# Substitutions in a nanobody against a DUF2158 domain-containing protein

The nanobody covers a surface of its target, a DUF2158 domain-containing protein, that consists mainly of β-strands, with an acidic loop and part of a helix alongside. All structures and effects on binding described here come from a computer model's assessment of the interface, and none is measured.

Target sequence: MSDPKLLDSKNQVVALGDIVRVVTLSKKFIKSFPEEERILIESMIGNFFKVMAIDEEGQPCVMREWHDEHGLLQTHVIALDPEEMEKI

Starting nanobody sequence: EVQLVESGGGLVQPGGSLRLSCAASGRIDGITIMGWFRQAPGKGRELVASILLAKNIKYYPDSVEGRFTISRDNAKRMVYLQMNSLRAEDTAVYYCAALVSARPGYFIAYWGQGTQVTVSS

Predicted complex (target, then binder):
Amino acid sequence: MSDPKLLDSKNQVVALGDIVRVVTLSKKFIKSFPEEERILIESMIGNFFKVMAIDEEGQPCVMREWHDEHGLLQTHVIALDPEEMEKI
Amino acid sequence: EVQLVESGGGLVQPGGSLRLSCAASGRIDGITIMGWFRQAPGKGRELVASILLAKNIKYYPDSVEGRFTISRDNAKRMVYLQMNSLRAEDTAVYYCAALVSARPGYFIAYWGQGTQVTVSS
């Protein structure tokens, strides 16, 4: 068994490039964002994302892209706990 | 704020090699992760290599494992991608990315403007 933080909610090993569904995000995490950004973060729940990084804590990270008010591409990168994702 | 400038792209034959460079400037002290992504026409951005700067731990997807190598200058200002045994499907615009931790579990990603790599006979 490798690092426990690289397991999904079904105890499957998650690696870079794998596709995961975001199953849930904690209310504390969501509330840490400004009110106007919470809808964007919440919209990730139920959707599929490719693991694009492993952080210093050993957690897989996924990315959501959006365009700001000036039309510039912005990205949110979030680290996922095992219970927050399901490998497809 | 972080600025990234890629270089080293070009036209290369199948089986050839190419070395990409990424120079980072600005508020670089906060960068914890750097990586290379690519985007072919009509497709989304795909990770091809990443590196955790503090621990020098490197990650690659299966599609490039054994062919691509990410490395860094010890001065922490340059990151490289060595691409060997290139194939037509490696044709893409290659982007350097830098991730800055903004809060636990959340990063802001900065992107370069990209450098074209074309693998064609």

Numbering is sequential along each chain and follows no antibody scheme. At the start, the binder's CDR3 forms backbone hydrogen bonds with target Val77 and Ala79, CDR1 and CDR2 lie near target Asp55 and Glu56, and the framework covers target Leu16, Met52 and Met63. Each candidate is made from, and compared with, the best design so far, called the parent sequence.

## Tyr106Arg and Phe107Trp

This candidate combines Tyr106Arg and Phe107Trp in CDR3 and scores far below the starting sequence. Originally, Tyr106 rests against target Phe33 and His76, and Phe107 against target Asp55 and Val77. The altered binder cannot be placed reliably, so its contacts are unknown and neither substitution can be blamed alone.

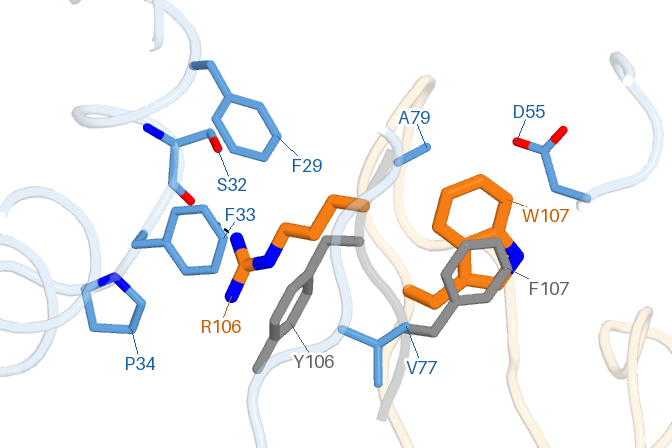
Tyr106Arg and Phe107Trp near target Phe33, Asp55 and Val77, with old side chains in gray, new ones in orange and target residues in blue. The close-ups each come from a single predicted structure, whose polar contacts are dashed; the text counts only contacts that most of the models share.

## Leu52Thr and Phe107Tyr

With Leu52Thr in CDR2 and Phe107Tyr in CDR3, predicted affinity is higher. Leu52 lies against target Asp55, whereas Thr52 hydrogen-bonds to target Glu56, as the backbones of binder Leu53 and Ala54 now do. Tyr107 keeps the phenylalanine's contacts and adds a hydrogen bond to target Asp55, while binder Leu47 loses touch with target Met52. Both new hydroxyls plausibly suit this acidic patch, although their contributions cannot be separated. Both substitutions are carried forward.

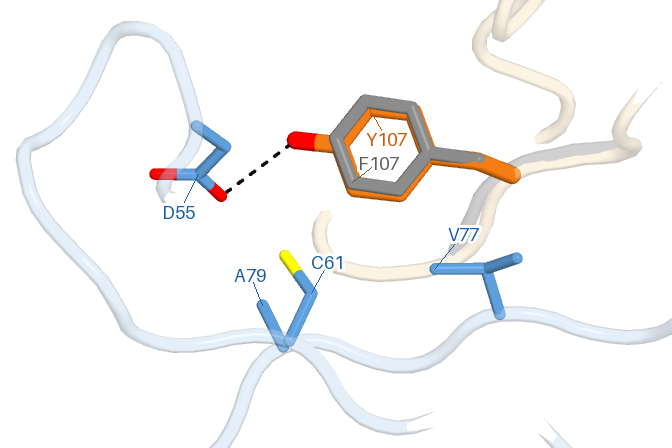
Phe107Tyr beside target Asp55, Cys61, Val77 and Ala79.

## Ala109Val

Ala109Val in CDR3 scores about level with the parent sequence. Alanine touches target Thr75, and the larger valine also reaches target Val77. Binder Leu47 regains target Met52 as well. The added contacts bring no evident benefit, and alanine stays.

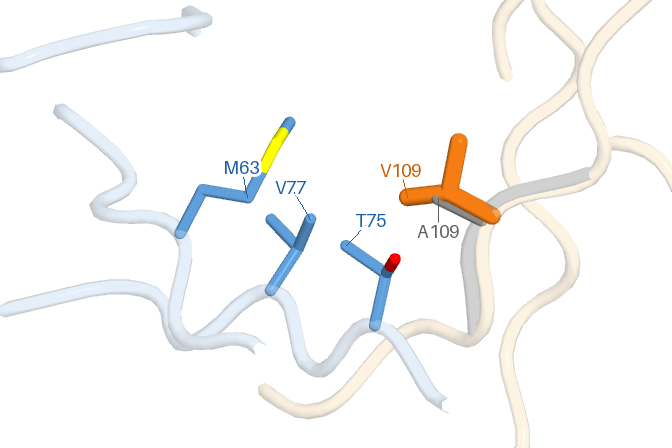
Ala109Val with target Met63, Thr75 and Val77.

## Tyr107Leu

Predicted binding is weaker with Tyr107Leu in CDR3. Leucine preserves the packing and backbone hydrogen bond with target Val77 but gives up both the packing and the hydrogen bond with target Asp55, probably because it is shorter and has no hydroxyl. Binder Ala54 also stops resting against target Glu56.

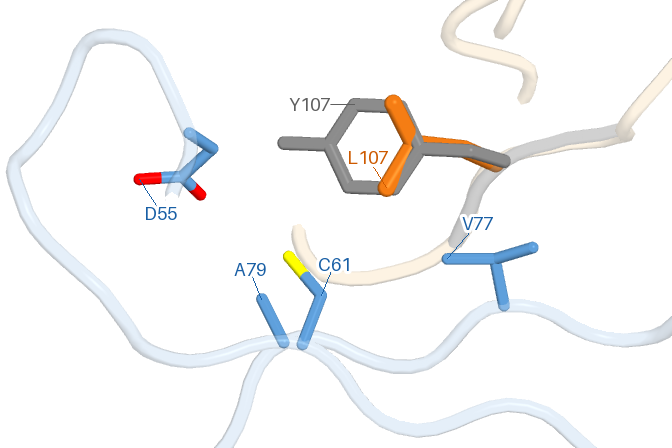
Tyr107Leu near target Asp55, Val77 and Ala79.

## Tyr106Trp

The CDR3 substitution Tyr106Trp scores below the parent sequence. Tyrosine nestles among target Phe29, Phe33, His76 and Ile78 and hydrogen-bonds to the histidine. Tryptophan retains only the packing with target Phe33 and His76, suggesting that its bulkier ring fits less well. A new hydrogen bond from binder Arg103 to target Ser32 does not compensate.

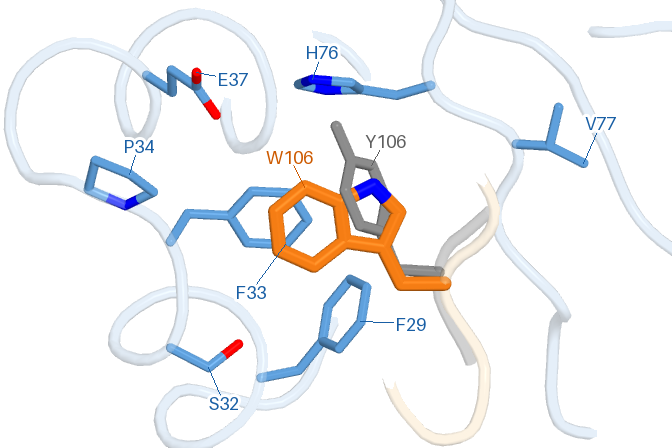
Tyr106Trp among target Phe29, Ser32, Phe33 and His76.

## Leu99Phe

Predicted binding is stronger with Leu99Phe in CDR3. Leucine only grazes target Ala53 and Val77, whereas phenylalanine sits against both and against target Met63. The larger ring appears to fill space over this hydrophobic patch. In the binder's framework, Phe37 gains contact with target Met63, and Arg45 gains a backbone hydrogen bond to target Lys50. This candidate becomes the parent sequence.

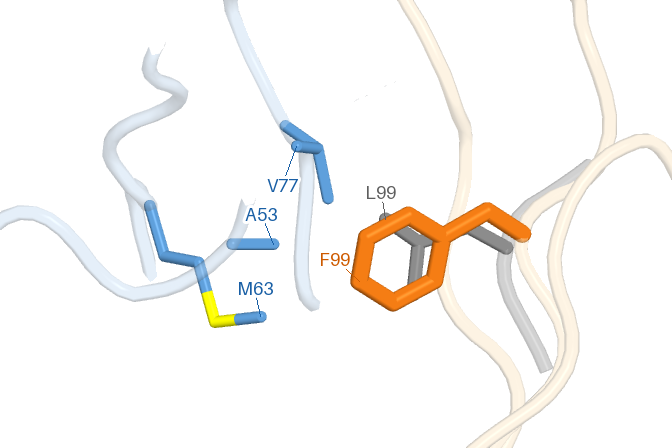
Leu99Phe with target Ala53, Met63 and Val77.

## Ala54Leu

Ala54Leu in CDR2 leaves predicted affinity essentially unchanged and is not kept. Either residue touches target Glu56 and hydrogen-bonds to it through the backbone, an interaction that presumably gains nothing from a longer side chain.

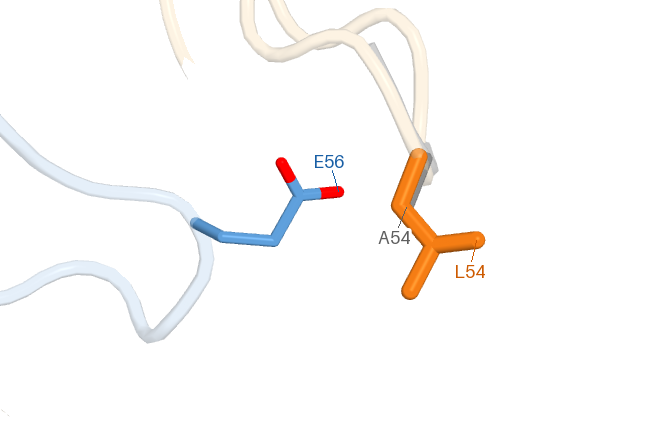
Ala54Leu next to target Glu56.

## Thr32Asn

Predicted affinity is lower with Thr32Asn in CDR1. Threonine and asparagine both make only marginal contact with target Glu56, so the contacts do not explain the decline.

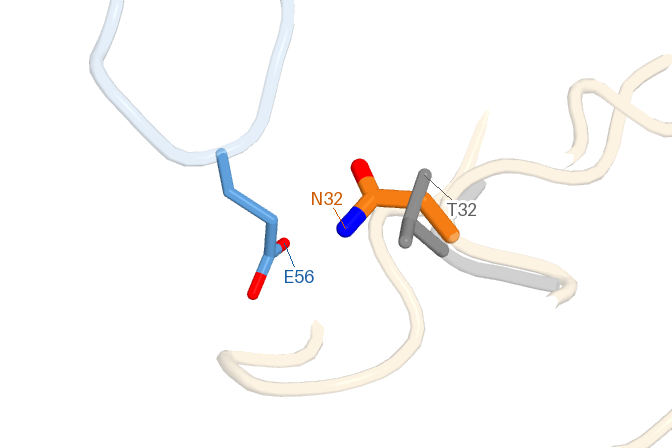
Thr32Asn near target Glu56.

## Tyr107Leu and Ala109Pro

Together, Tyr107Leu and Ala109Pro in CDR3 score far below the parent sequence. Leu107 again loses target Asp55. Pro109 touches target Thr75 and Val77 but lacks the backbone hydrogen bond that Ala109 makes with target Thr75 in this parent, consistent with proline having no amide hydrogen. Binder Phe99 trades target Ala53 for target Met52, and the framework contacts gained with Leu99Phe disappear. Proline may add to the cost of Tyr107Leu, but it is not tested alone.

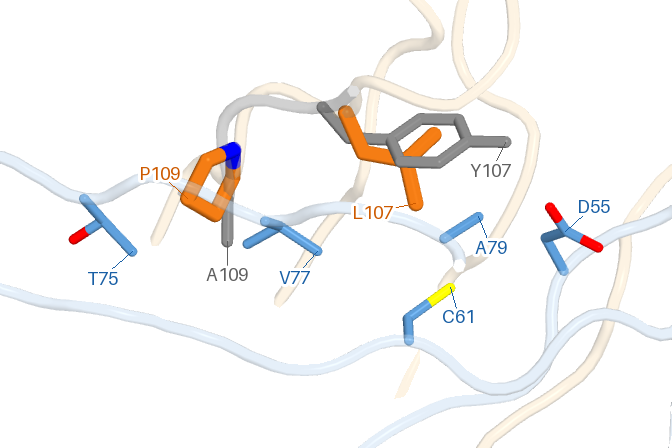
Tyr107Leu and Ala109Pro alongside target Asp55, Thr75 and Val77.

## Asn56Tyr

The candidate with Asn56Tyr in CDR2 scores on a par with the parent sequence, which is retained. Both residues merely brush target Glu56, so the aromatic ring seems to find no useful surface.

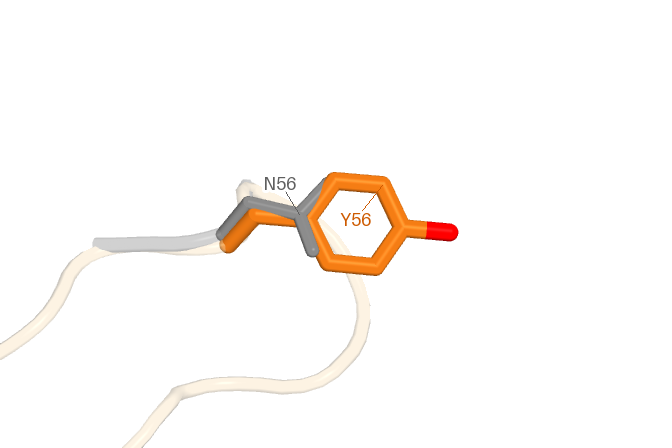
Asn56Tyr, with no target residue close enough to be drawn.

## Tyr59Val

With Tyr59Val in CDR2, predicted binding is about the same. Valine maintains the tyrosine's contact with target Ile54, and binder Lys55 gains a salt bridge to target Glu57. The ring appears dispensable, but replacing it offers no advantage, and Tyr59 stays.

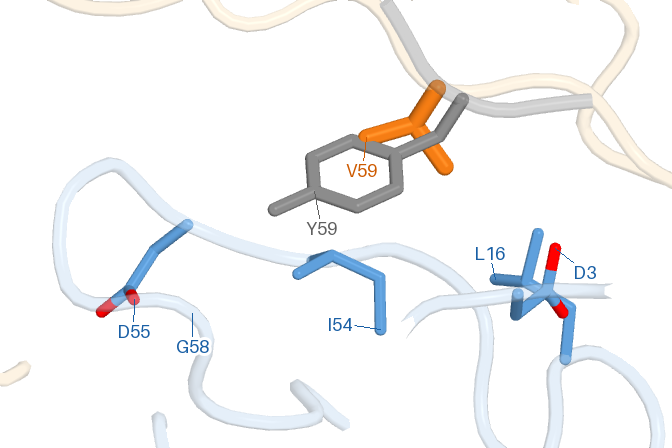
Tyr59Val near target Leu16, Ile54 and Asp55.

## Lys55Arg

Lys55Arg in CDR2 makes no appreciable difference to predicted affinity. Like lysine, arginine lies against target Glu56 and bonds to it through the binder's backbone. It adds a hydrogen bond to that glutamate's backbone, apparently of little net value, and is not carried forward.

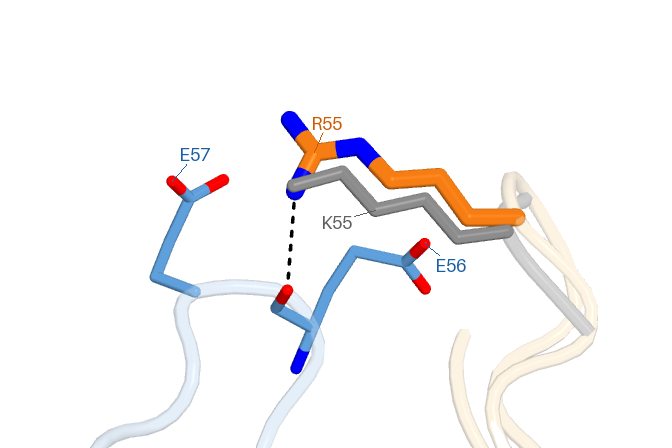
Lys55Arg beside target Glu56 and Glu57.

## Ala109Ser

Predicted binding is much weaker with Ala109Ser in CDR3. Alanine's packing and backbone hydrogen bond with target Thr75 give way to glancing contacts with target Met63, Thr75 and Val77. Binder Phe37 and Phe99 both lose target Met63, and binder Trp111 loses its hydrogen bond to target Thr75. Since valine is tolerated in an earlier parent sequence, the likely problem is serine's polarity in a largely nonpolar site, rather than its size.

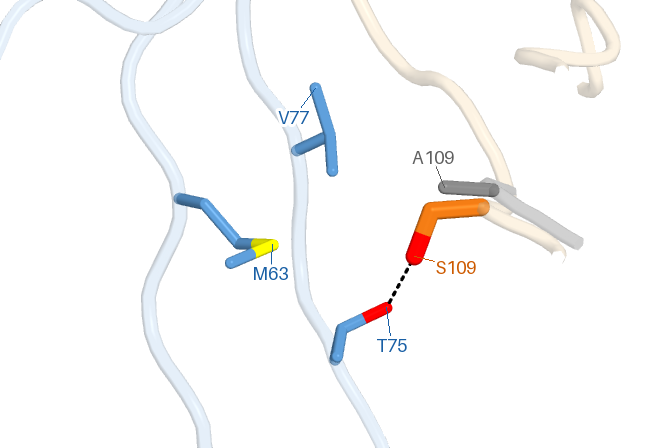
Ala109Ser with target Met63, Thr75 and Val77.

## Asp29Ser and Lys55Thr

Combining Asp29Ser in CDR1 with Lys55Thr in CDR2 lowers predicted affinity. Binder position 29 has no consistent target contact before or after. Thr55 loses the lysine's backbone hydrogen bond to target Glu56 and hardly reaches that residue. The whole binder also shifts: CDR1 gains contacts with target Ala53 and Glu56, while the framework loses contacts with target Leu16 and Lys50. The loosened CDR2 may be responsible, but neither substitution is isolated.

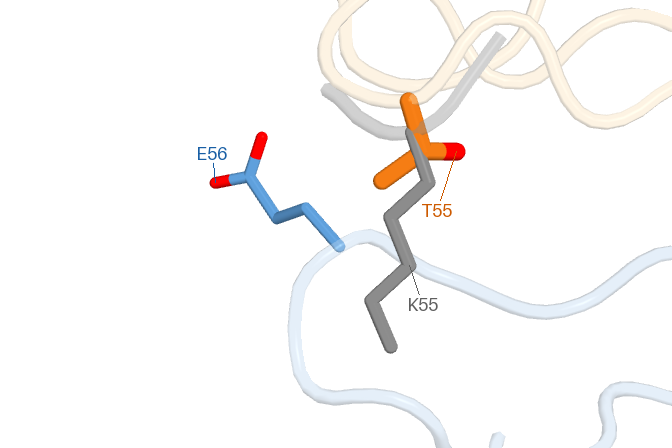
Lys55Thr near target Glu56, with the old binder laid onto the new pose.

## Ile33Arg and Ala54His

The candidate carrying Ile33Arg in CDR1 and Ala54His in CDR2 scores far below the parent sequence. Arg33 keeps the isoleucine's contact with target Asp55 and adds a hydrogen bond to the backbone of target Ile54, while His54 engages target Glu56 as alanine does. The losses lie elsewhere: binder Arg45 no longer bonds to target Lys50, and binder Lys55 and Phe99 lose packing with target Glu56 and Ala53, respectively. One or both larger side chains may disturb how the binder sits.

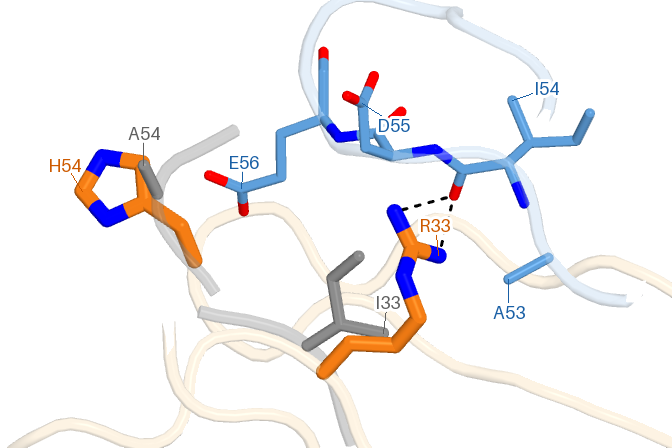
Ile33Arg and Ala54His around target Ala53, Ile54, Asp55 and Glu56.

## Tyr107Val

Predicted affinity is much lower with Tyr107Val in CDR3. Like leucine, valine keeps the interactions with target Val77 and loses those with target Asp55. Binder Phe37 and Phe99 also separate from target Met63, and binder Arg45 from target Lys50, although binder Leu47 gains target Met52. Both aliphatic replacements suggest that backbone pairing is not enough here and that the side chain should reach the aspartate.

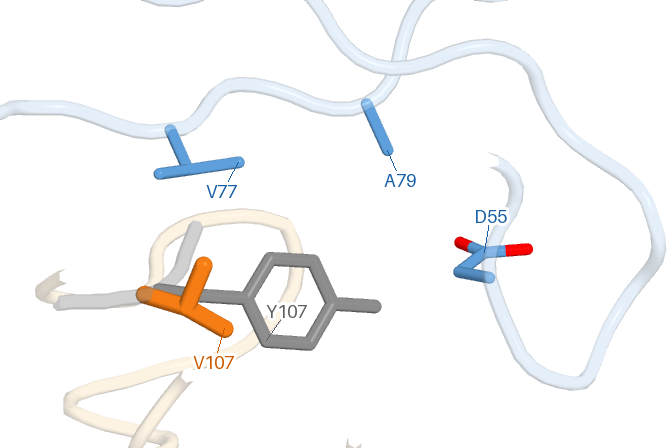
Tyr107Val near target Asp55, Val77 and Ala79.

## Tyr106Gln

Tyr106Gln in CDR3 gives weaker predicted binding. Glutamine still hydrogen-bonds to target His76 and touches target Phe33 and Ile78, but the packing against target Phe29 and His76 is gone, as is that of binder Trp111 against target Thr75. Taken with the tryptophan result, this suggests that the site favors tyrosine's particular shape, beyond a hydrogen bond or aromatic character alone.

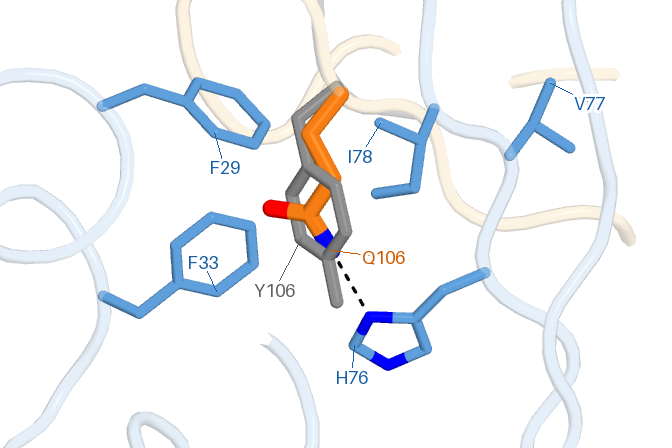
Tyr106Gln among target Phe29, Phe33, His76 and Ile78.

## Thr52Tyr

Thr52Tyr in CDR2 scores far below the parent sequence. Tyrosine, like threonine, touches and hydrogen-bonds to target Glu56. However, binder Ala54 loses its packing and backbone bond with that glutamate, and binder Arg45 loses its bond to target Lys50, while binder Leu47 gains target Met52. The large ring probably keeps CDR2 from closing around the glutamate.

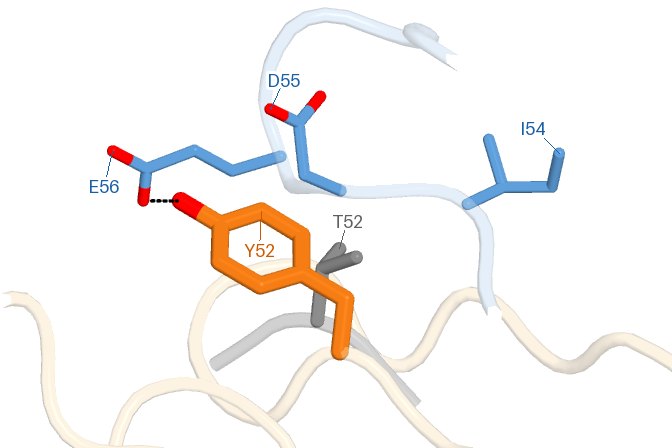
Thr52Tyr beside target Ile54, Asp55 and Glu56.

## The design with Leu52Thr, Leu99Phe and Phe107Tyr

The best design overall carries Leu52Thr, Leu99Phe and Phe107Tyr. It scores far above the starting nanobody, and its interface is predicted with confidence.

Final sequence: EVQLVESGGGLVQPGGSLRLSCAASGRIDGITIMGWFRQAPGKGRELVASITLAKNIKYYPDSVEGRFTISRDNAKRMVYLQMNSLRAEDTAVYYCAAFVSARPGYYIAYWGQGTQVTVSS

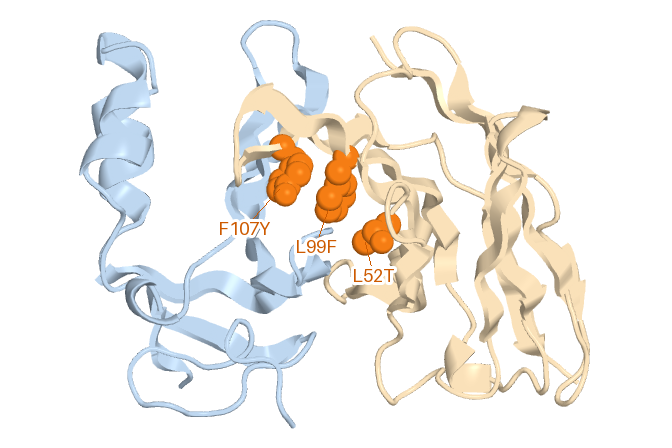
The whole final complex, with the target in pale blue, the binder in pale orange and the side chains that differ from the start as orange spheres.

The predictions favor a CDR3 whose backbone pairs with a target strand, joining binder positions 105, 107 and 109 to target Ala79, Val77 and Thr75. Among the side chains tried, tyrosine does best at binder position 106, where it meets target Phe29, Phe33, His76 and Ile78, and at 107, where it bonds to target Asp55. Phenylalanine at binder position 99 covers target Ala53, Met63 and Val77, and a small nonpolar residue, alanine or valine, suits binder position 109.

At the acidic loop, the favored arrangement has a compact hydrogen-bonding threonine at binder position 52, whose gain is seen only together with Tyr107, and the backbone of binder residues 53 to 55 gathered around target Glu56. The single substitutions tried at binder positions 54, 55, 56 and 59 are neutral, even when they add contacts.

The predictions disfavor aliphatic residues at binder position 107, tryptophan or glutamine at 106, serine at 109, tyrosine at 52 and asparagine at 32. Proline at 109 is also suspect, though seen only in combination. Several of the largest predicted losses coincide with lost contacts at binder Phe37, Arg45 or Phe99, so a substitution is best judged by whether the rest of the interface stays in place.